The target is DUF4375 domain-containing protein, from Actinoplanes.

Target sequence: MADRDVLRDVWNRACEDEGTGVGDRHLSALLLVDGMVQNGGPNHAADSCEPGQIAAAAAAARYFGMGDLAALIEELPTAASDSGDENAEDRLSAAYHRLMPDGERLDAAFAARYDAAPEDFDPVES

Starting nanobody, the first parent (both chains are numbered sequentially from the first residue shown): QVQLVESGGGLVQPGGSLRLSCAASGSDIFFKIMGWYRQAPGKQRELVAHINNKGLGFYADSVKGRFTISRDNAKNTVYLQMNSLKPEDTAVYYCNEVTGASGFGFLGGGLEYKSWGQGTQVTVSS

The predicted pose of the binder on its target:
């Protein structure tokens, strides 16, 4: 099982968009969109992220074994300010909170994937 | 069980600055959404700012442009830089985890999900 210091360093690198492994790229993509939802809800994410970033985050959620989250991420554009769906923000907020009430699920999914496929991530130098 | 210790408060004149610190121990916080709350005498505790797991901050309208939330995951610490302080900023300031549903972009916000620390008093008085 990977050291928590190693996992923290990989996480921090992903926050800076710096890793090059497939796992690094997925973590960065998911952190962007999940972070926008956690900051300002589905509307904020839909208005702030490009369609390609939404698609990459959904692919990343699947990579981390969170297919339910991936499907929900694909729905985020319906919460955009110009979408015309007045109920999307409330509906997607409730659904997102149910799946991701805090950061624990993402941390666990990341740790599990790192343990299963550490070669998907760039080496961590001391 | 995460222990959170707030510090950095004090007495300052209007227009002054303070930097608050929230040191976490007992568990990592790098994957958590963290927030600063405040409670003035006779008022409910309110969220002032939160920072997502990618390190991006989000703010209440009353503090935008004056307060900056940041995190240093290597030190397991969250900060609140408060500039251009006003008498209405007088309160006890607390840090805690922010659940997804309690962010500024979500309906309903819980303030009682986790235990609270002692807080740090900020007093702005001429």
């Amino acid at each position: 099982m990977a050291d928590r210091d190693v996992l923290r360093d990989v996480w921090n690198r992903a926050c800076e968009d710096e890793g090059t492994g497939v796992g690094d790229r997925h973590l960065s993509a998911l952190l962007l969109v999940d972070g926008m939802v956690q900051n300002g809800g589905p509307n904020h994410a839909a208005d702030s992220c490009e369609p390609g970033q939404i698609a990459a985050a959904a692919a990343a959620a699947r990579y981390f074994g969170m297919g339910d989250l991936a499907a929900l991420i694909e729905e985020l554009p319906t919460a955009a300010s110009d979408s015309g769906d007045e109920n999307a923000e409330d509906r997607l907020s409730a659904a997102y909170h149910r799946l991701m009430p805090d950061g624990e699920r993402l941390d666990a999914a990341f740790a599990a994937r790192y343990d299963a496929a550490p070669e998907d991530f760039d080496p961590v130098e001391s | 069980q995460v222990q959170l210790v707030e510090s950095g408060g004090g007495l300052v004149q209007p227009g002054g600055s303070l930097r608050l610190s929230c040191a976490a121990s007992g568990s990592d916080i790098f994957f958590k959404i963290m927030g600063w709350y405040r409670q003035a005498p006779g008022k409910q505790r309110e969220l002032v700012a939160h920072i997502n797991n990618k390190g991006l901050g989000f703010y209440a309208d009353s503090v935008k442009g004056r307060f900056t939330i940041s995190r240093d995951n290597a030190k397991n610490t969250v900060y609140l830089q408060m500039n251009s302080l006003k008498p209405e900023d007088t309160a006890v300031y607390y840090c805690n985890e922010v659940t997804g549903a309690s962010g500024f972009g979500f309906l309903g916000g819980g303030l009682e999900y986790k235990s609270w620390g002692q807080g740090t008093q900020v007093t702005v008085s001429s």

No laboratory measurements inform this note; the structures and the binding effects alike are computational predictions.

**Design 1: F30→K, G105→D**

The substitutions F30→K and G105→D together appear to impair predicted binding to the target badly, and the parent stays as it is. In the parent, F30 of CDR1 packs against target residues R4, L7, R8 and W11, and its backbone hydrogen-bonds to W11. G105, in CDR3, has no steady contact with the target. The model finds no reliable placement for the variant, so its new contacts are unknown. A likely factor is charge: K30 would bring a positive side chain towards R4 and R8, which are positive themselves. The share of G105→D cannot be separated.

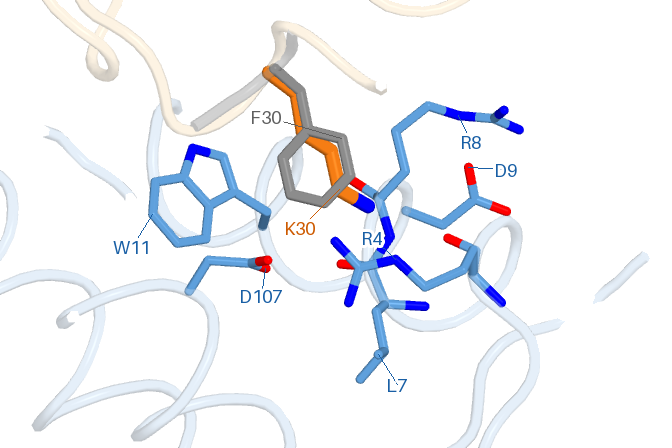
Close-up of F30→K laid onto the parent's pose, with the old side chain in gray, the new one in orange and target residues R4, L7, R8, D9, W11 and D107 in blue. Here and below, any dashes link polar atoms that lie close in one sampled model; only those that persist from model to model count as bonds in the text.

**Design 2: F30→Y**

The substitution F30→Y, made alone, seems to diminish predicted affinity, and the parent is kept. The position is the same CDR1 site, where F30 packs on R4, L7, R8 and W11. Tyrosine keeps the aromatic ring and adds a hydroxyl, yet the variant has no dependable modelled pose. The added polar group may be poorly suited to a contact that includes the greasy side chains of L7 and W11, though without a trusted pose this remains an inference.

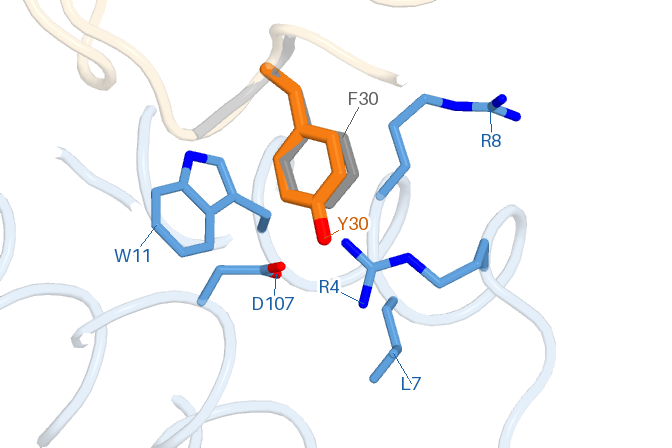
Close-up of F30→Y laid onto the parent's pose, with target residues R4, L7, R8, W11 and D107.

**Design 3: L56→M**

The binder is changed by L56→M alone. What follows for binding is a predicted enhancement, and this design becomes the new parent. In CDR2, L56 contributes a backbone hydrogen bond to the target's N39. M56 instead packs its side chain on G35 and M36. Elsewhere, the binder's F106 now packs on Y96 and H97 and L107 on Q38, while a backbone-to-backbone hydrogen bond between G100 and P101 of the target disappears. The gain plausibly reflects methionine's long, nonpolar side chain finding a partner in M36.

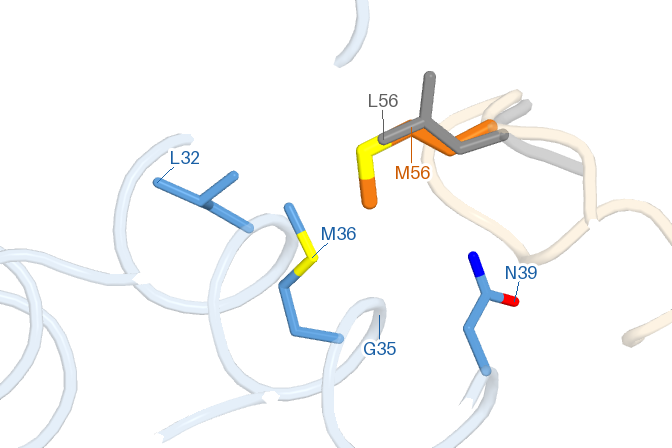
Close-up of L56→M, with target residues L32, G35, M36 and N39.

**Design 4: N53→W, F58→I, G100→I**

The variant with N53→W, F58→I and G100→I is a drop: it is predicted to bind the target far worse, and the parent stands. In the parent, N53 (CDR2) packs on W11 and hydrogen-bonds to it through its backbone, F58 (CDR2) packs on N39, and G100 (CDR3) grazes H97 and P101. None of the three replacements has a trustworthy modelled position. Bulk is a possible problem, since W53 is much larger than asparagine and I100 much larger than glycine, but the three effects cannot be told apart.

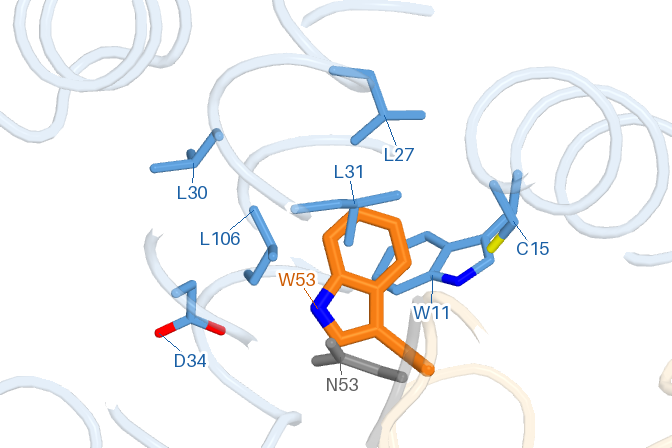
Close-up of N53→W laid onto the parent's pose, with target residues W11, C15, L27, L30, L31, D34 and L106.

**Design 5: N52→L, F104→H**

The verdict on N52→L with F104→H is sharply reduced predicted binding, so neither substitution is carried forward. N52, in CDR2, uses its side chain to hydrogen-bond to the backbone of the target's G35, and it also packs on G35 and N39. F104, in CDR3, only brushes N39. Leucine cannot make a side-chain hydrogen bond, which probably costs the link to G35. No reliable pose shows what replaces it, and the part played by H104 is unresolved.

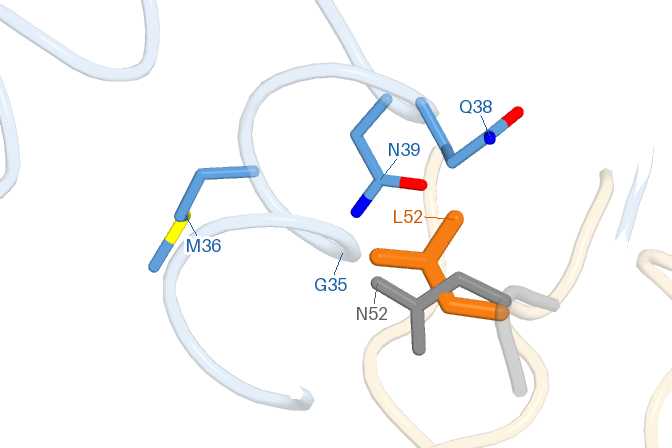
Close-up of N52→L laid onto the parent's pose, with target residues G35, M36, Q38 and N39.

**Design 6: F30→L, F58→D**

By the model's reckoning, the variant with F30→L and F58→D is a far weaker binder than the parent, which is retained. Here a pose is available. F30 packs on R4, R8 and W11 and has its backbone hydrogen bond to W11; L30 keeps only the packing on R8 and W11. F58 packs on N39, whereas D58 scarcely reaches it. D28 gains a salt bridge with R8, but the one between K32 and the target's E104 is lost, as is N73's packing on R8. Losing two aromatic rings probably weakens the packing, though the pair is not separated.

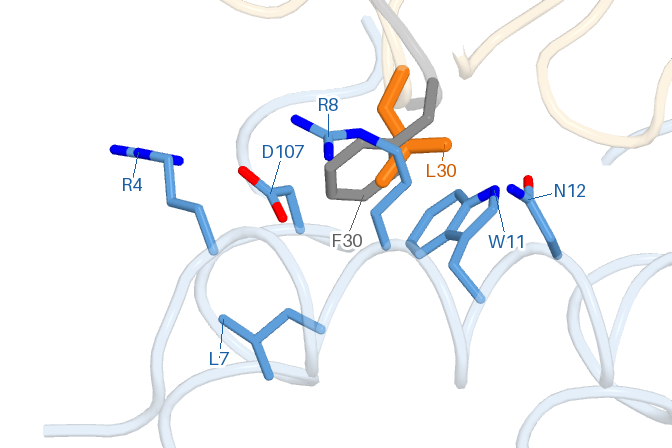
Close-up of F30→L, with target residues R4, L7, R8, W11, N12 and D107.

**Design 7: F30→M, F31→Q, F106→L**

The substitutions F30→M, F31→Q and F106→L appear to impair predicted binding to the target severely, and the parent remains. All three remove a phenylalanine that is in use: F30 on R4, R8 and W11; F31, also in CDR1, on W11, G103, E104 and D107; and F106, in CDR3, on V37, G41, P42, S93, Y96 and H97. The variant's own contacts cannot be read with confidence. Loss of aromatic surface at three sites is a reasonable explanation, but no single site can be blamed.

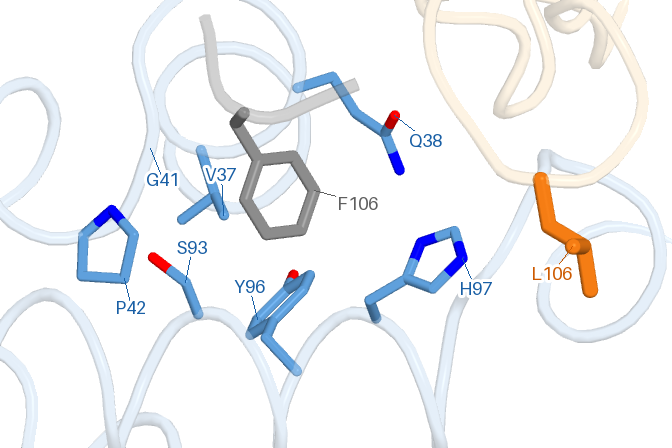
Close-up of F106→L laid onto the parent's pose, with target residues V37, Q38, G41, P42, S93, Y96 and H97.

**Design 8: K54→N, G100→S**

The substitutions K54→N and G100→S seem to diminish predicted affinity, and both are dropped. K54, in CDR2, is busy in the parent: its side chain hydrogen-bonds to the backbone of C15, packs on C15, L31 and L32, and forms a salt bridge with D17. The shorter, uncharged N54 keeps only L31, packing on it and hydrogen-bonding to its backbone. S100 packs on H97 and gains a backbone-to-backbone hydrogen bond with P101, while N52 loses its packing on G35 and N39. The smaller reach and missing charge of N54 probably matter, although S100 may contribute.

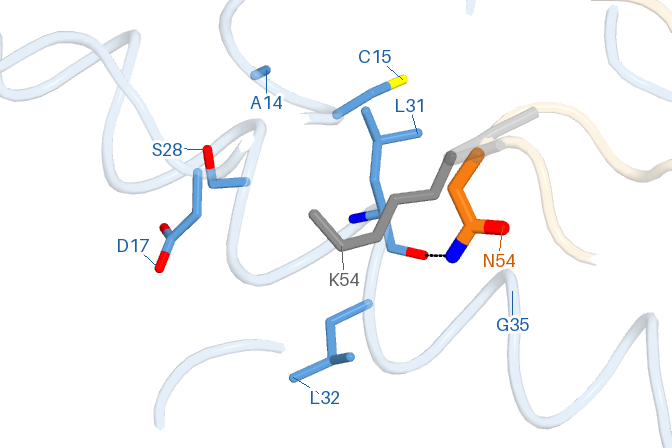
Close-up of K54→N, with target residues A14, C15, D17, S28, L31, L32 and G35.

**Design 9: F104→G, F106→S**

The binder is changed by F104→G and F106→S, both in CDR3. What follows for binding is a predicted impairment, and the parent does not change. F104 barely meets N39, and G104 does no more. F106 is the larger loss on paper: its packing on V37, G41, P42, S93, Y96 and H97 gives way to a faint contact between S106 and N39. K54's salt bridge with D17 and M56's packing on G35 also go. Serine is small and polar, so it probably cannot replace the phenylalanine's broad nonpolar contact.

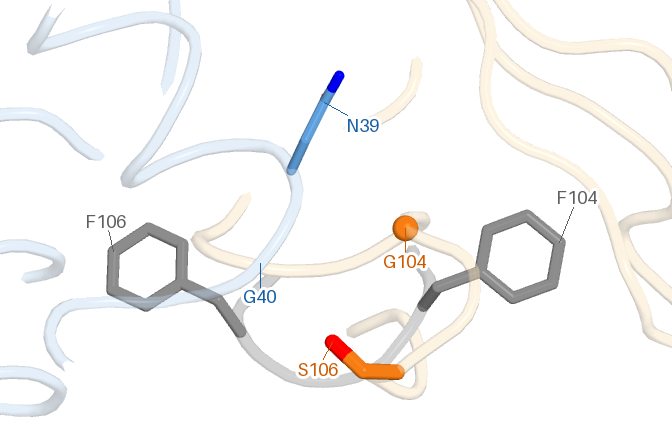
Close-up of F106→S and F104→G, with the old binder laid onto the new pose and target residues N39 and G40.

**Design 10: F30→W, F31→Y, M56→W**

The variant with F30→W, F31→Y and M56→W is a drop, predicted to bind the target worse than the parent. The contacts do not readily explain why. W30 packs on R4, L7, R8 and W11, but the backbone hydrogen bond to W11 is gone. Y31 keeps all of F31's packing and adds a hydrogen bond to E104. W56 packs on L32 and M36, where M56 has G35 and M36. Farther off, N52 leaves N39, and F106 leaves V37 and G41. The bulk of the two tryptophans may disturb these neighbors, but that is only an inference.

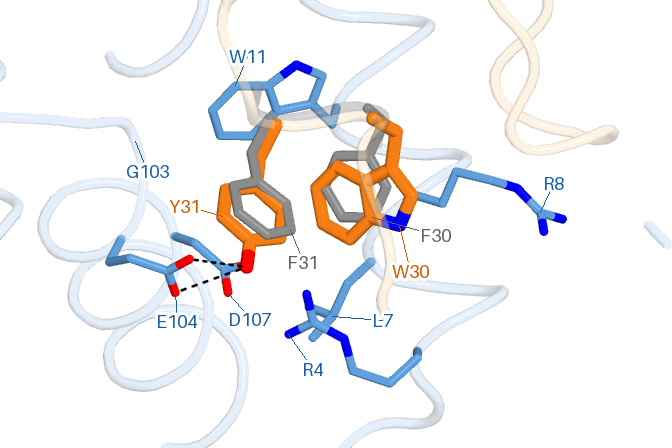
Close-up of F30→W and F31→Y, with target residues R4, L7, R8, W11, G103, E104 and D107.

**Design 11: N53→S**

The verdict on N53→S, a single substitution, is strongly reduced predicted binding, and N53 is kept. In the parent this CDR2 residue packs on W11 and hydrogen-bonds to it through its backbone. S53 has no steady contact with the target, and the whole modelled pose shifts. N52 and M56 both lose their packing on G35, and K54 loses its salt bridge with D17. Serine's smaller side chain probably offers W11 too little to pack against.

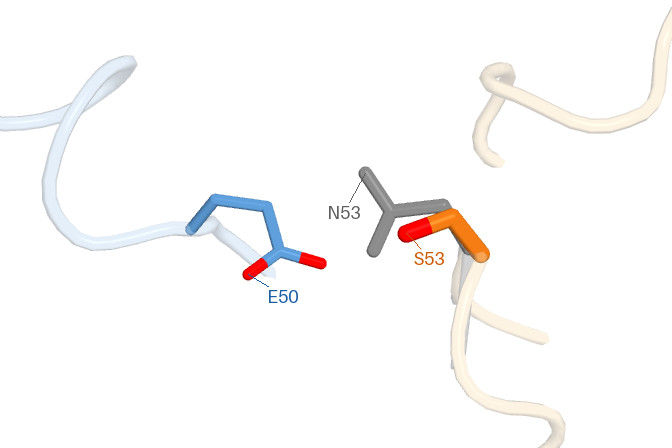
Close-up of N53→S, with the old binder laid onto the new pose and target residue E50.

**Design 12: F30→W, F31→L, I33→V**

By the model's reckoning, the variant with F30→W, F31→L and I33→V is a much weaker binder than the parent, which carries on unaltered. All three sites lie in CDR1. F30 and F31 make the contacts already described around W11, and I33 packs on the target's Q38. The model settles on no trustworthy pose, so what W30, L31 and V33 touch is unknown. L31 gives up an aromatic ring and V33 is slightly smaller than isoleucine; either change could reduce packing, but the cause stays open.

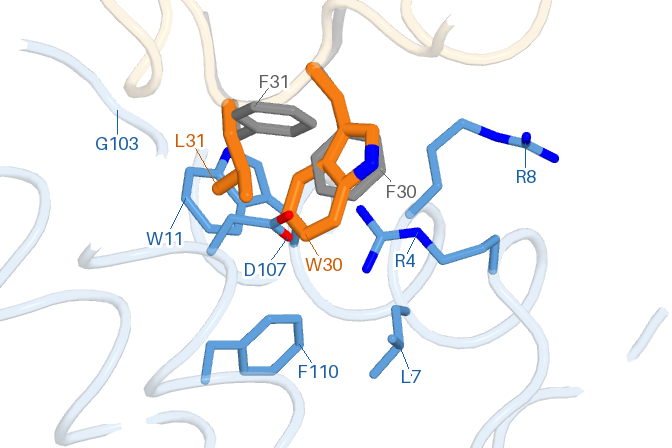
Close-up of F30→W and F31→L laid onto the parent's pose, with target residues R4, L7, R8, W11, G103, D107 and F110.

**Design 13: G57→P, A101→P**

The substitutions G57→P and A101→P appear to improve predicted binding to the target, and the pair is carried into the new parent. G57, in CDR2, merely skims N39, while P57 makes a backbone hydrogen bond to it. A101, in CDR3, has no steady contact, while P101 packs on the target's H97. N53 also gains a hydrogen bond to Q38. Against this, N52 no longer packs on G35 or N39, and K54 loses its salt bridge with D17. Proline's rigidity may help hold the loops ready for binding, but the two sites are not tested apart.

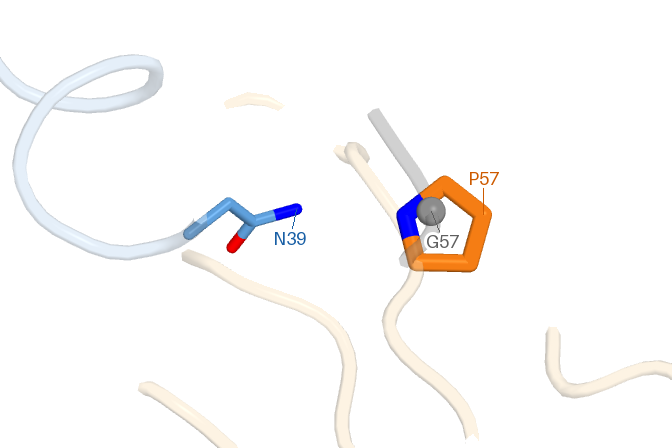
Close-up of G57→P, with target residue N39.

**Design 14: F31→T, K54→Y, P101→A**

The substitutions F31→T, K54→Y and P101→A seem to enhance predicted affinity, and all three enter the new parent. T31 packs on W11 and D107 and hydrogen-bonds to D107, giving up F31's contacts with G103 and E104. Y54 keeps K54's packing on C15, L31 and L32 without its hydrogen bond to the C15 backbone. A101, the starting residue restored, only touches H97 lightly. M56 adds packing on N39. An aromatic ring probably suits the largely nonpolar patch under Y54, but the credit cannot be divided among the three.

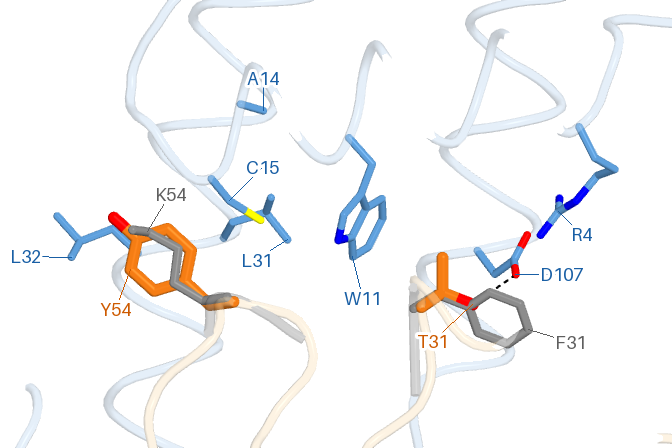
Close-up of F31→T and K54→Y, with target residues R4, W11, A14, C15, L31, L32 and D107.

**Design 15: T31→V, G100→Y, G105→R**

The binder is changed by T31→V, G100→Y and G105→R. What follows for binding is a large predicted impairment, and the parent is left as it stands. T31 packs on W11 and D107 and hydrogen-bonds to D107, G100 hydrogen-bonds to H97 through its backbone, and G105 has no steady contact. The variant's pose is not reliable. Valine has no hydroxyl, so the hydrogen bond to D107 is probably lost, but the two large CDR3 side chains may do as much harm.

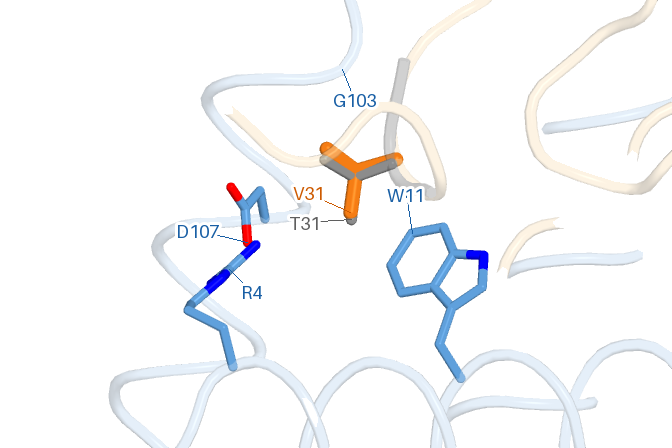
Close-up of T31→V, with target residues R4, W11, G103 and D107.

**Final design and what the target favors**

The best design is the parent left by design 14, which differs from the start by F31→T, L56→M, K54→Y and G57→P. It is predicted to bind far better than the starting nanobody, and its modelled interface is confident.

Final sequence: QVQLVESGGGLVQPGGSLRLSCAASGSDIFTKIMGWYRQAPGKQRELVAHINNYGMPFYADSVKGRFTISRDNAKNTVYLQMNSLKPEDTAVYYCNEVTGASGFGFLGGGLEYKSWGQGTQVTVSS

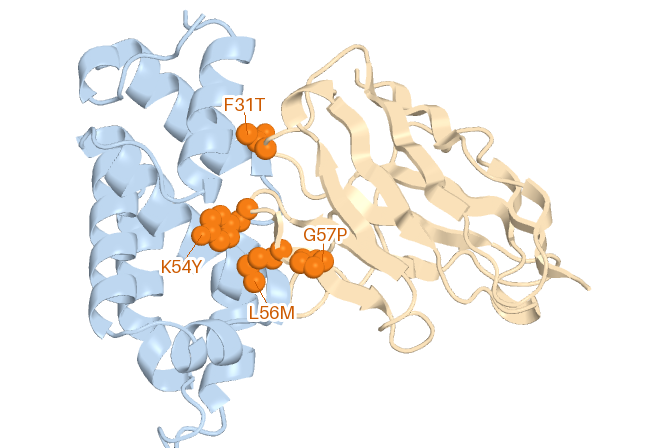
The whole final complex, with the target in pale blue, the binder in pale orange and the side chains that differ from the start as orange spheres.

The predictions favor a binder that grips W11 from two loops. At position 30 they favor phenylalanine: lysine, tyrosine, leucine, methionine and tryptophan all occur in weaker designs, though only tyrosine is tested alone. At position 53 they favor asparagine; serine alone is predicted to be much worse, and tryptophan appears in a failing combination.

In CDR2, methionine at 56 is the one gain isolated as a single substitution, and it suits the surface around G35 and M36. Tyrosine at 54, against C15, L31 and L32, and proline at 57, beside N39, come from improved combinations, so their individual worth is less certain. N52, which hydrogen-bonds to the backbone of G35, is best left polar, on the evidence of one paired test.

Position 31 favors threonine beside D107, again from a combination. Glutamine, tyrosine, leucine and valine there all sit in weaker designs, each with other changes. In CDR3, the predictions advise keeping F106 aromatic and G100 small, and they give no support for a charged residue at 105. Position 101 teaches little, since both alanine and proline appear in improved designs. The broad caution is against trading nonpolar contacts for small or polar side chains, and against adding bulk where the parent already fits closely.